The target is the bacterial molybdopterin synthase sulfur carrier subunit.

Target sequence: MKIKVKYFLNFKKISGHSKEELFFKNEEVNVQDVFKVLNNKYQIEYKKVVSTGIVMVNNRSINQLKKENTILKDGDELIILPMISGG

Starting minibinder sequence: PSPAARLRARATRTMEQIFTAKSRVERGIDVGANRRRIAALLAIARERGPAVFSPELLDEIARQ

Predicted starting complex, target first:
């Protein structure tokens, strides 16, 4: 199973990529599984990302899905956007 | 919900719309119309959501 990841701004700097392909042997992969790899490679932690930015699968925020338990399909794209909280 | 939560929700919806249009462009679906939609959504984001959208983020989204 192939999952694409897109990075912007600080995440692009941390990872060294604007986009990257990750390969999984599992039949079922969720957002948490992807973030385990991102944390291992780049110390990009799921909880920090969701508190400071937006995580999307393709064109939908995971908040509209099952968050960290959102199931991914082959060729799906995880998008990580940093955001400035306004007041 | 807090003012910050409302701004975050609006920003999220705008990004979903932008990335929907980007996906259509990548797939060759109504490319001209969807490119114009991306430009319009980014202009709205710049004008109406300054506290949430850094100019740097919007510029990079436009490039990618």
């Amino acid at each position: 199973m192939k999952i694409k990841v897109k990075y912007f701004l600080n995440f692009k700097k941390i990872s060294g990529h604007s986009k990257e392909e990750l390969f999984f042997k599992n039949e079922e992969v969720n957002v948490q599984d992807v973030f385990k790899v991102l944390n291992n490679k780049y110390q990009i932690e799921y909880k920090k990302v969701v508190s400071t930015g937006i995580v999307m699968v393709n064109n939908r925020s995971i908040n509209q899905l099952k968050k960290e338990n959102t199931i991914l399909k082959d060729g799906d794209e995880l998008i990580i956007l940093p955001m400035i909280s306004g007041g | 919900p807090s003012p910050a939560a409302r701004l975050r929700a609006r920003a999220t919806r705008t990004m979903e719309q932008i990335f929907t249009a980007k996906s259509r462009v990548e797939r060759g679906i109504d490319v001209g119309a969807n490119r114009r939609r991306i430009a319009a959504l980014l202009a709205i984001a710049r004008e109406r959501g300054p506290a949430v959208f850094s100019p740097e983020l919007l510029d990079e989204i436009a490039r990618q």

Every structure and every shift in binding described here is a computed prediction, with no measurement to confirm it.

Q: What comes of E47R/I61V, in the binder's second and third helices?

A: The pair is favored by the calculation and becomes the working design. Position 47 has no lasting contact with the target as either glutamate or arginine. At 61, the smaller valine rests against the target's F8, as isoleucine did. The contacts do not explain the gain, and neither change can be credited alone.

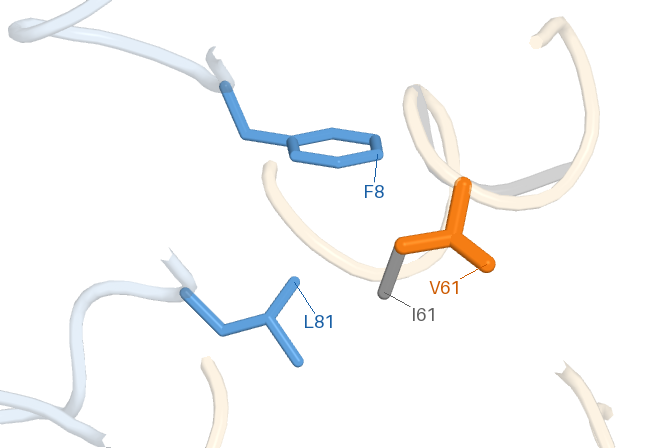
I61V beside the target's F8 and L81, with the old side chain in gray, the new one in orange and target residues in blue. Dashes in these pictures mark polar contacts in a single prediction; the text counts only contacts that most of the models share.

Q: How does V52T, in the loop before the binder's third helix, fare?

A: It is expected to hurt, so valine stays. Both residues form a backbone hydrogen bond with the target's I84, but only valine also lies against the target's M83. Threonine has nearly the same shape, with a hydroxyl in place of a methyl, which probably makes it a poorer partner for methionine. Elsewhere, the binder's E16 loses a hydrogen bond to the target's Q64.

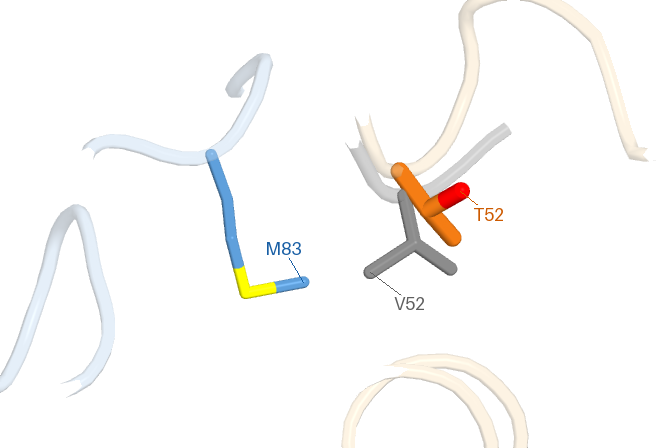
V52T, shown with the target's M83.

Q: What happens with F19N, in the binder's first helix?

A: The design is less likely to bind, by the model, and the change is dropped. The phenylalanine spreads over a largely hydrophobic patch formed by the target's F8, M56, N59, I79 and L81, whereas asparagine reaches only N59. The binder's M15 and E16 pick up contact with the target's M56, while E16 loses its hydrogen bond to the target's Q64. A small polar side chain seems unable to cover this patch as the ring does.

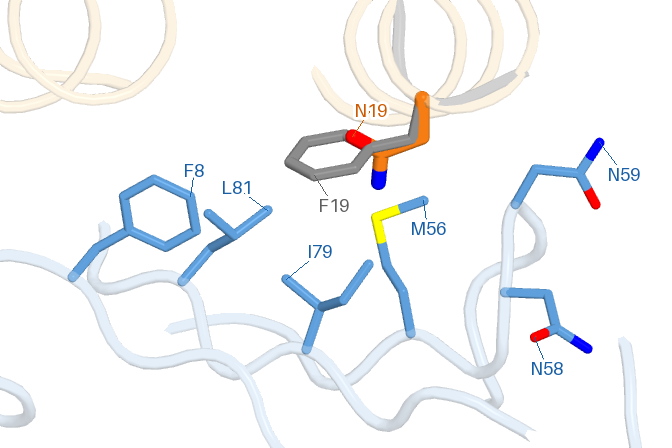
F19N among the target's F8, M56, N59, I79 and L81.

Q: And L7S, near the start of that helix?

A: The prediction is essentially unchanged, and the working design keeps leucine. Neither side chain stays in touch with the target, which may be why size and polarity matter so little here.

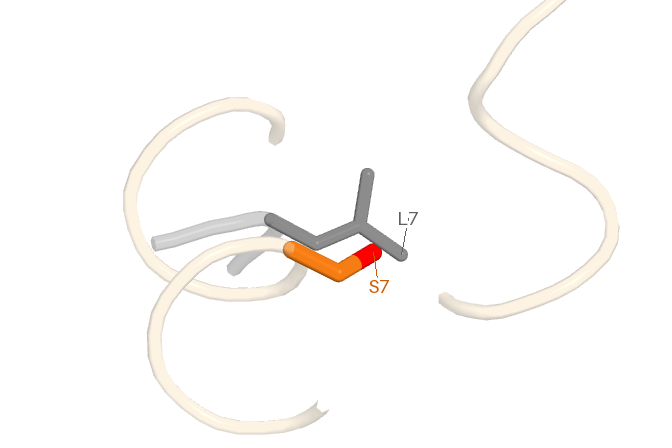
L7S, with no target residue near enough to be drawn.

Q: What does Q64R do at the binder's C-terminus?

A: It is expected to help, and it joins the working design. Glutamine already lies against the target's F8 and hydrogen-bonds to the backbone of Y7. Arginine keeps both interactions and also reaches the target's S18, touching it and bonding to its backbone. The likely advantage is a longer side chain whose tip can donate hydrogen bonds to several backbone carbonyls at once.

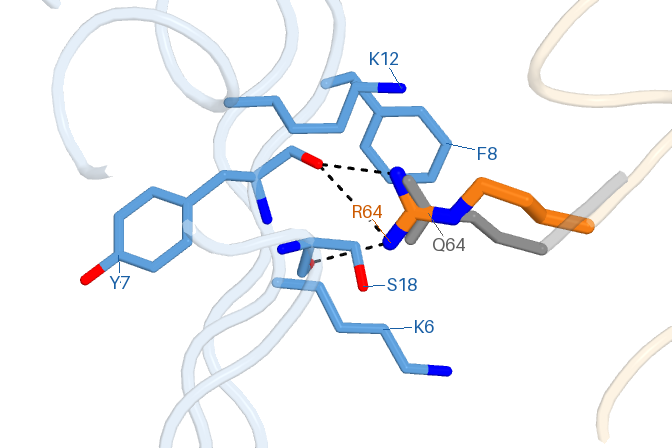
Q64R with the target's Y7, F8 and S18 among the surrounding residues.

Q: What about A62E, in the binder's third helix?

A: The calculation is indifferent to it, so alanine remains. Position 62 makes no persistent contact with the target before or after, and the added charge apparently finds nothing to attract or repel.

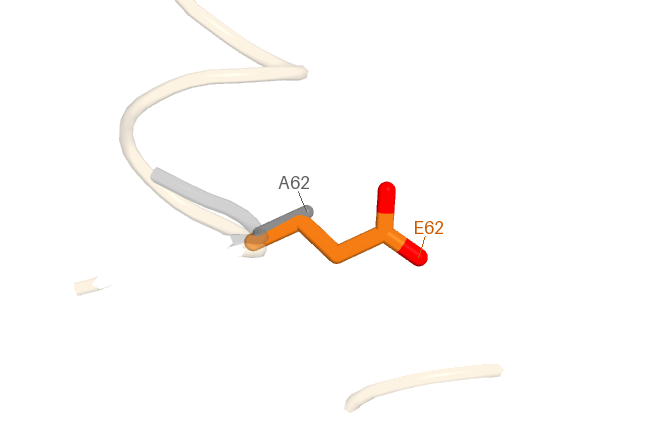
A62E, where no target residue lies close enough to appear.

Q: How does the binder respond to E60R, in the same helix?

A: This change is strongly disfavored by the calculation and is discarded. The glutamate forms a salt bridge with the target's K12, hydrogen-bonds to the backbone of L9 and leans on F8. Arginine retains only the F8 contact and brings a positive charge close to K12. The binder's R64 also loses its hydrogen bonds to the target's Y7 and S18, along with its contact with S18. Turning attraction into repulsion probably unsettles this whole end of the helix.

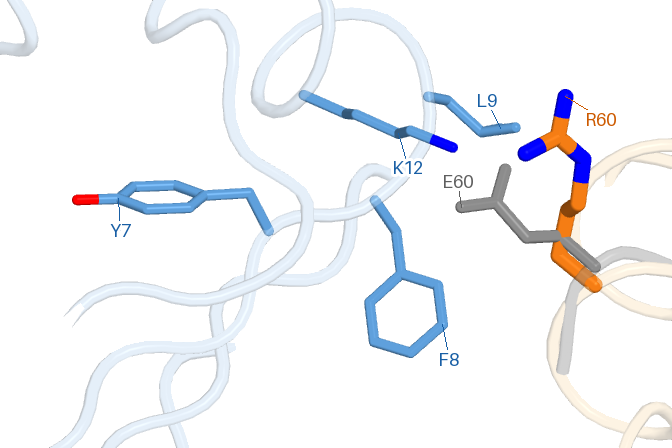
E60R next to the target's Y7, F8, L9 and K12.

Q: What follows from E16L, in the binder's first helix?

A: By the model, binding becomes less likely, and glutamate is kept. E16 sits against the target's N59 and R60 and hydrogen-bonds to the backbone of S61. Leucine touches the target's M56, R60 and S61, but its side chain cannot form a hydrogen bond. This target loop appears to value a polar partner above extra hydrophobic contact.

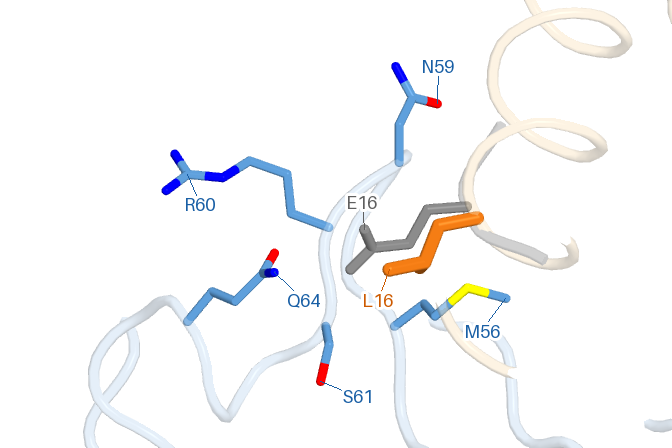
E16L with the target's M56, N59, R60 and S61.

Q: What is the effect of M15Q, one position earlier?

A: It is expected to hurt badly, so the working design retains methionine. M15 rests on the target's L81, while glutamine meets I54 instead. The binder's V52 also comes away from the target's M83, and its L57 from L81, although its E16 gains contact with the target's S61. Glutamine is about as long as methionine, so the likely trouble is a polar amide in a hydrophobic part of the interface.

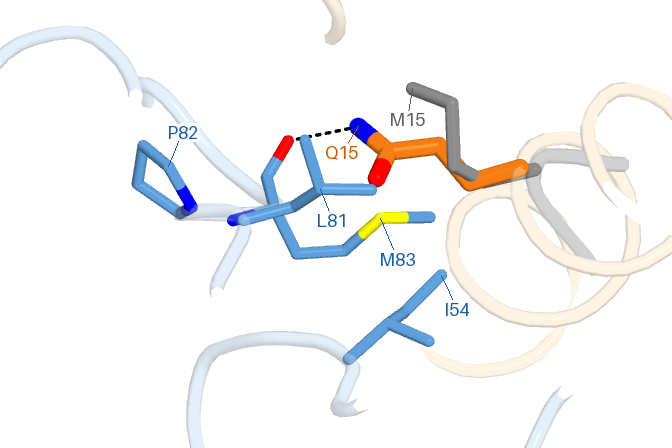
M15Q near the target's I54, L81, P82 and M83, with the old binder laid onto the new pose.

Q: How does T12N/S54E, in the binder's first helix and the loop before its third, turn out?

A: The calculation disfavors the pair, and neither change is kept. Threonine only grazes the target's I54, S61 and M83, while asparagine settles against I54 and S61 and hydrogen-bonds to S61. Binder position 54 touches the target's I84 either way.

Elsewhere, the binder's M15 and E16 gain contact with the target's I54 and S61, respectively. However, the binder's R8 and V52 lose the target's M83, and its F53 loses the target's I54. These losses may outweigh the new hydrogen bond, though the trial cannot show which change causes them.

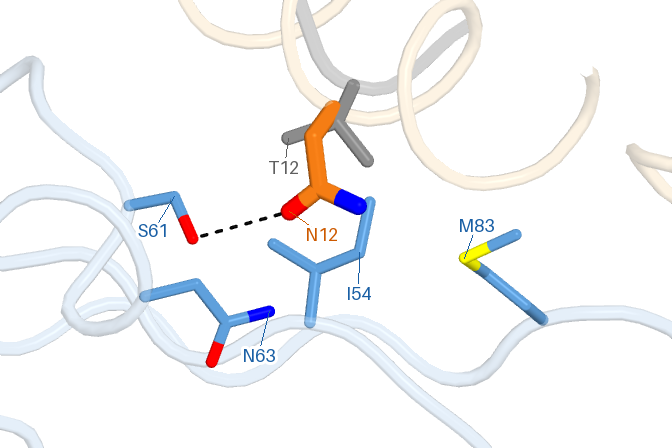
T12N with the target's I54, S61, N63 and M83.

Q: What does F19W/S54V, in the same helix and loop, bring?

A: This design is far less likely to bind, by the model, and is set aside. Tryptophan covers the same target residues as phenylalanine, and valine meets the target's I84 as serine did. The only contact lost is between the binder's E56 and the target's L9, which hardly explains so large a drop. The bigger ring may fit poorly, or valine may suit the binder's loop less well than serine, but the two are not tested apart.

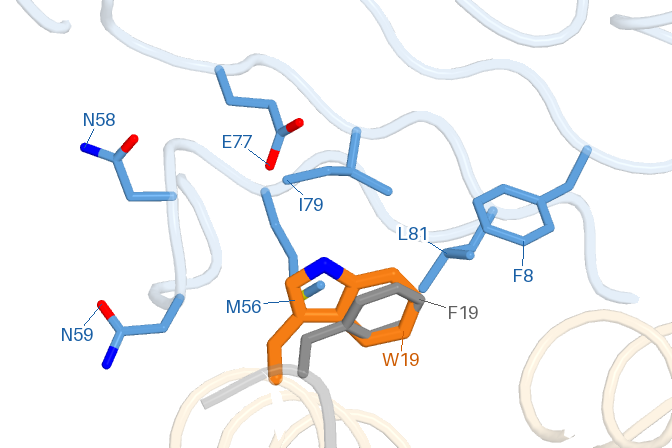
F19W amid the target's F8, M56, N59, I79 and L81.

Q: What of E26Y, farther along the binder's first helix?

A: Predicted binding stays about level, and glutamate remains. E26 forms a salt bridge with the target's K6 in the starting model, but only brushes it in the working design. Tyrosine makes no lasting contact, which suggests that this charge pair contributes little.

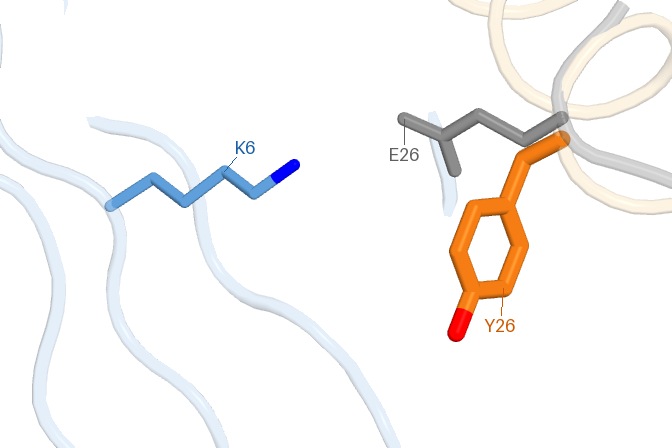
E26Y and the target's K6.

Q: Where does F19L/R64Q, in the binder's first helix and at its C-terminus, lead?

A: Together the changes are expected to hurt, and both are left behind. Leucine, like asparagine before it, keeps only the target's N59 from the patch that phenylalanine covers, while the binder's M15 and E16 again gain contact with the target's M56. Glutamine at 64 holds on to the target's Y7 and F8 but gives up S18. Since this undoes the favored Q64R, it could account for the drop, and leucine's share is unknown.

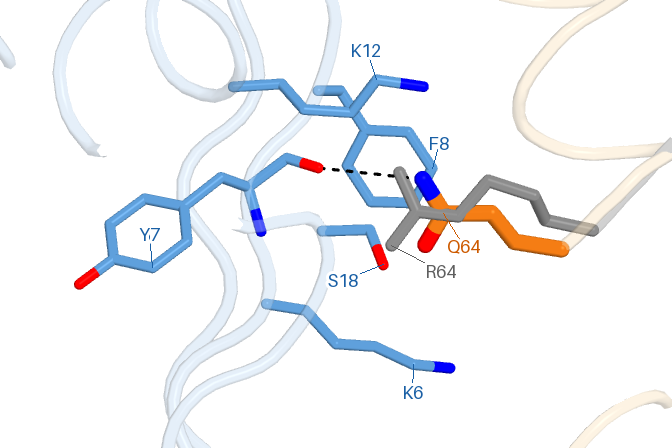
R64Q with the target's Y7, F8 and S18 and their neighbors.

Q: What results from G49F, in the loop after the binder's second helix?

A: The model makes binding more likely, and F49 enters the working design. Neither glycine nor phenylalanine keeps contact with the target, and the only difference at the interface is that the binder's L57 leaves the target's L81. The contacts therefore do not explain the gain. An effect on the shape of the binder's own loop is possible.

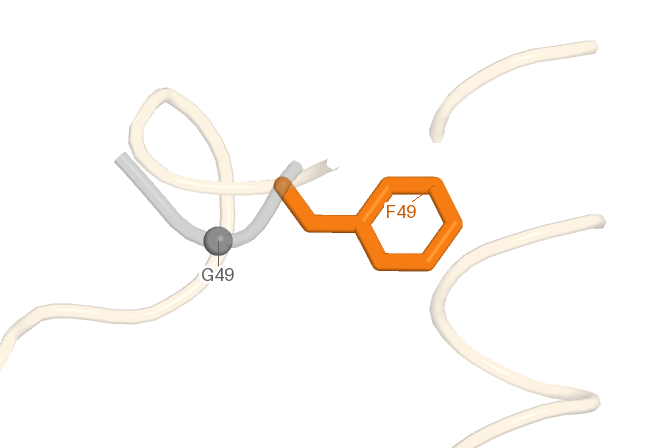
G49F, with no target residue within drawing range.

Q: How does T12L/R64V, in the binder's first helix and at its C-terminus, compare?

A: The calculation disfavors it heavily, so T12 and R64 stay. Leucine keeps threonine's contact with the target's I54 and adds S61. Valine still touches the target's F8, but loses the contact with S18 and the hydrogen bonds to the Y7 and S18 backbone. A short nonpolar side chain at 64 is a plausible cause, in line with arginine's advantage over glutamine, but L12 may contribute too.

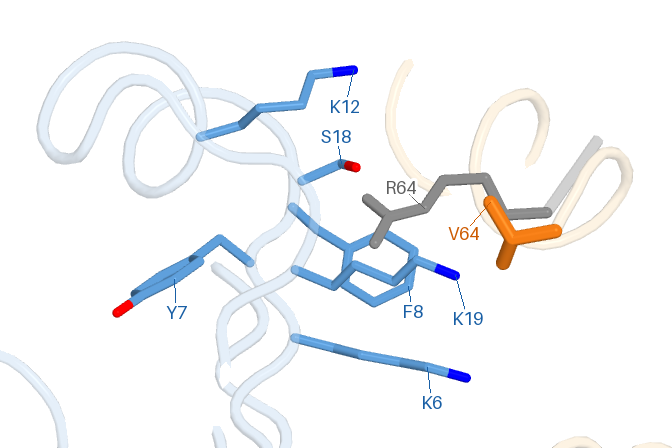
R64V beside target residues including Y7, F8 and S18.

Q: What does E56R do in the binder's third helix?

A: It is expected neither to help nor to hurt, and glutamate is retained. Both side chains lie against the target's L9. That contact probably uses the hydrocarbon stretch they share, so reversing the charge matters little.

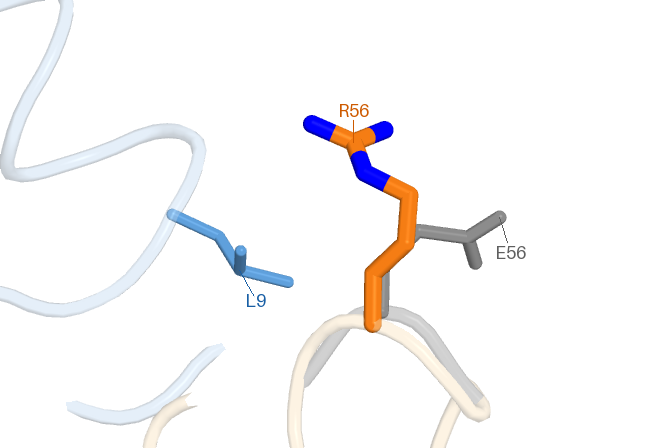
E56R against the target's L9.

The best design overall carries E47R/G49F/I61V/Q64R. It is far more likely to bind than the starting design, by the model, and its interface is predicted with confidence.

Final sequence: PSPAARLRARATRTMEQIFTAKSRVERGIDVGANRRRIAALLAIARRRFPAVFSPELLDEVARR

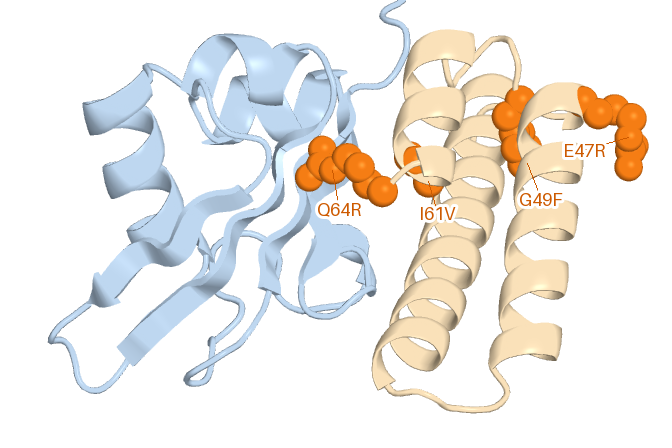
The whole final complex, with the target in pale blue, the binder in pale orange and the side chains that differ from the start as orange spheres.

The predictions favor a hydrophobic center on the binder: F19 over the target's F8, M56, I79 and L81, M15 against L81, and V52 against M83. The binder's L57 and V61 add to the cover over the target's F8. Polar replacements at 15, 19 and 52 are disfavored, and leucine and tryptophan at 19 appear only in disfavored pairs.

Around that center, the calculation prefers matched polar groups on the binder: E60 paired with the target's K12, E16 bonded to the backbone of the target's S61, and a long hydrogen-bond donor, R64, reaching the backbone of the target's Y7 and S18. It argues against a positive charge at 60, leucine at 16 and, less certainly, a short nonpolar residue at 64. Binder positions 7, 26, 56 and 62 tolerate the changes tried, while F49 is favored for reasons the contacts do not reveal.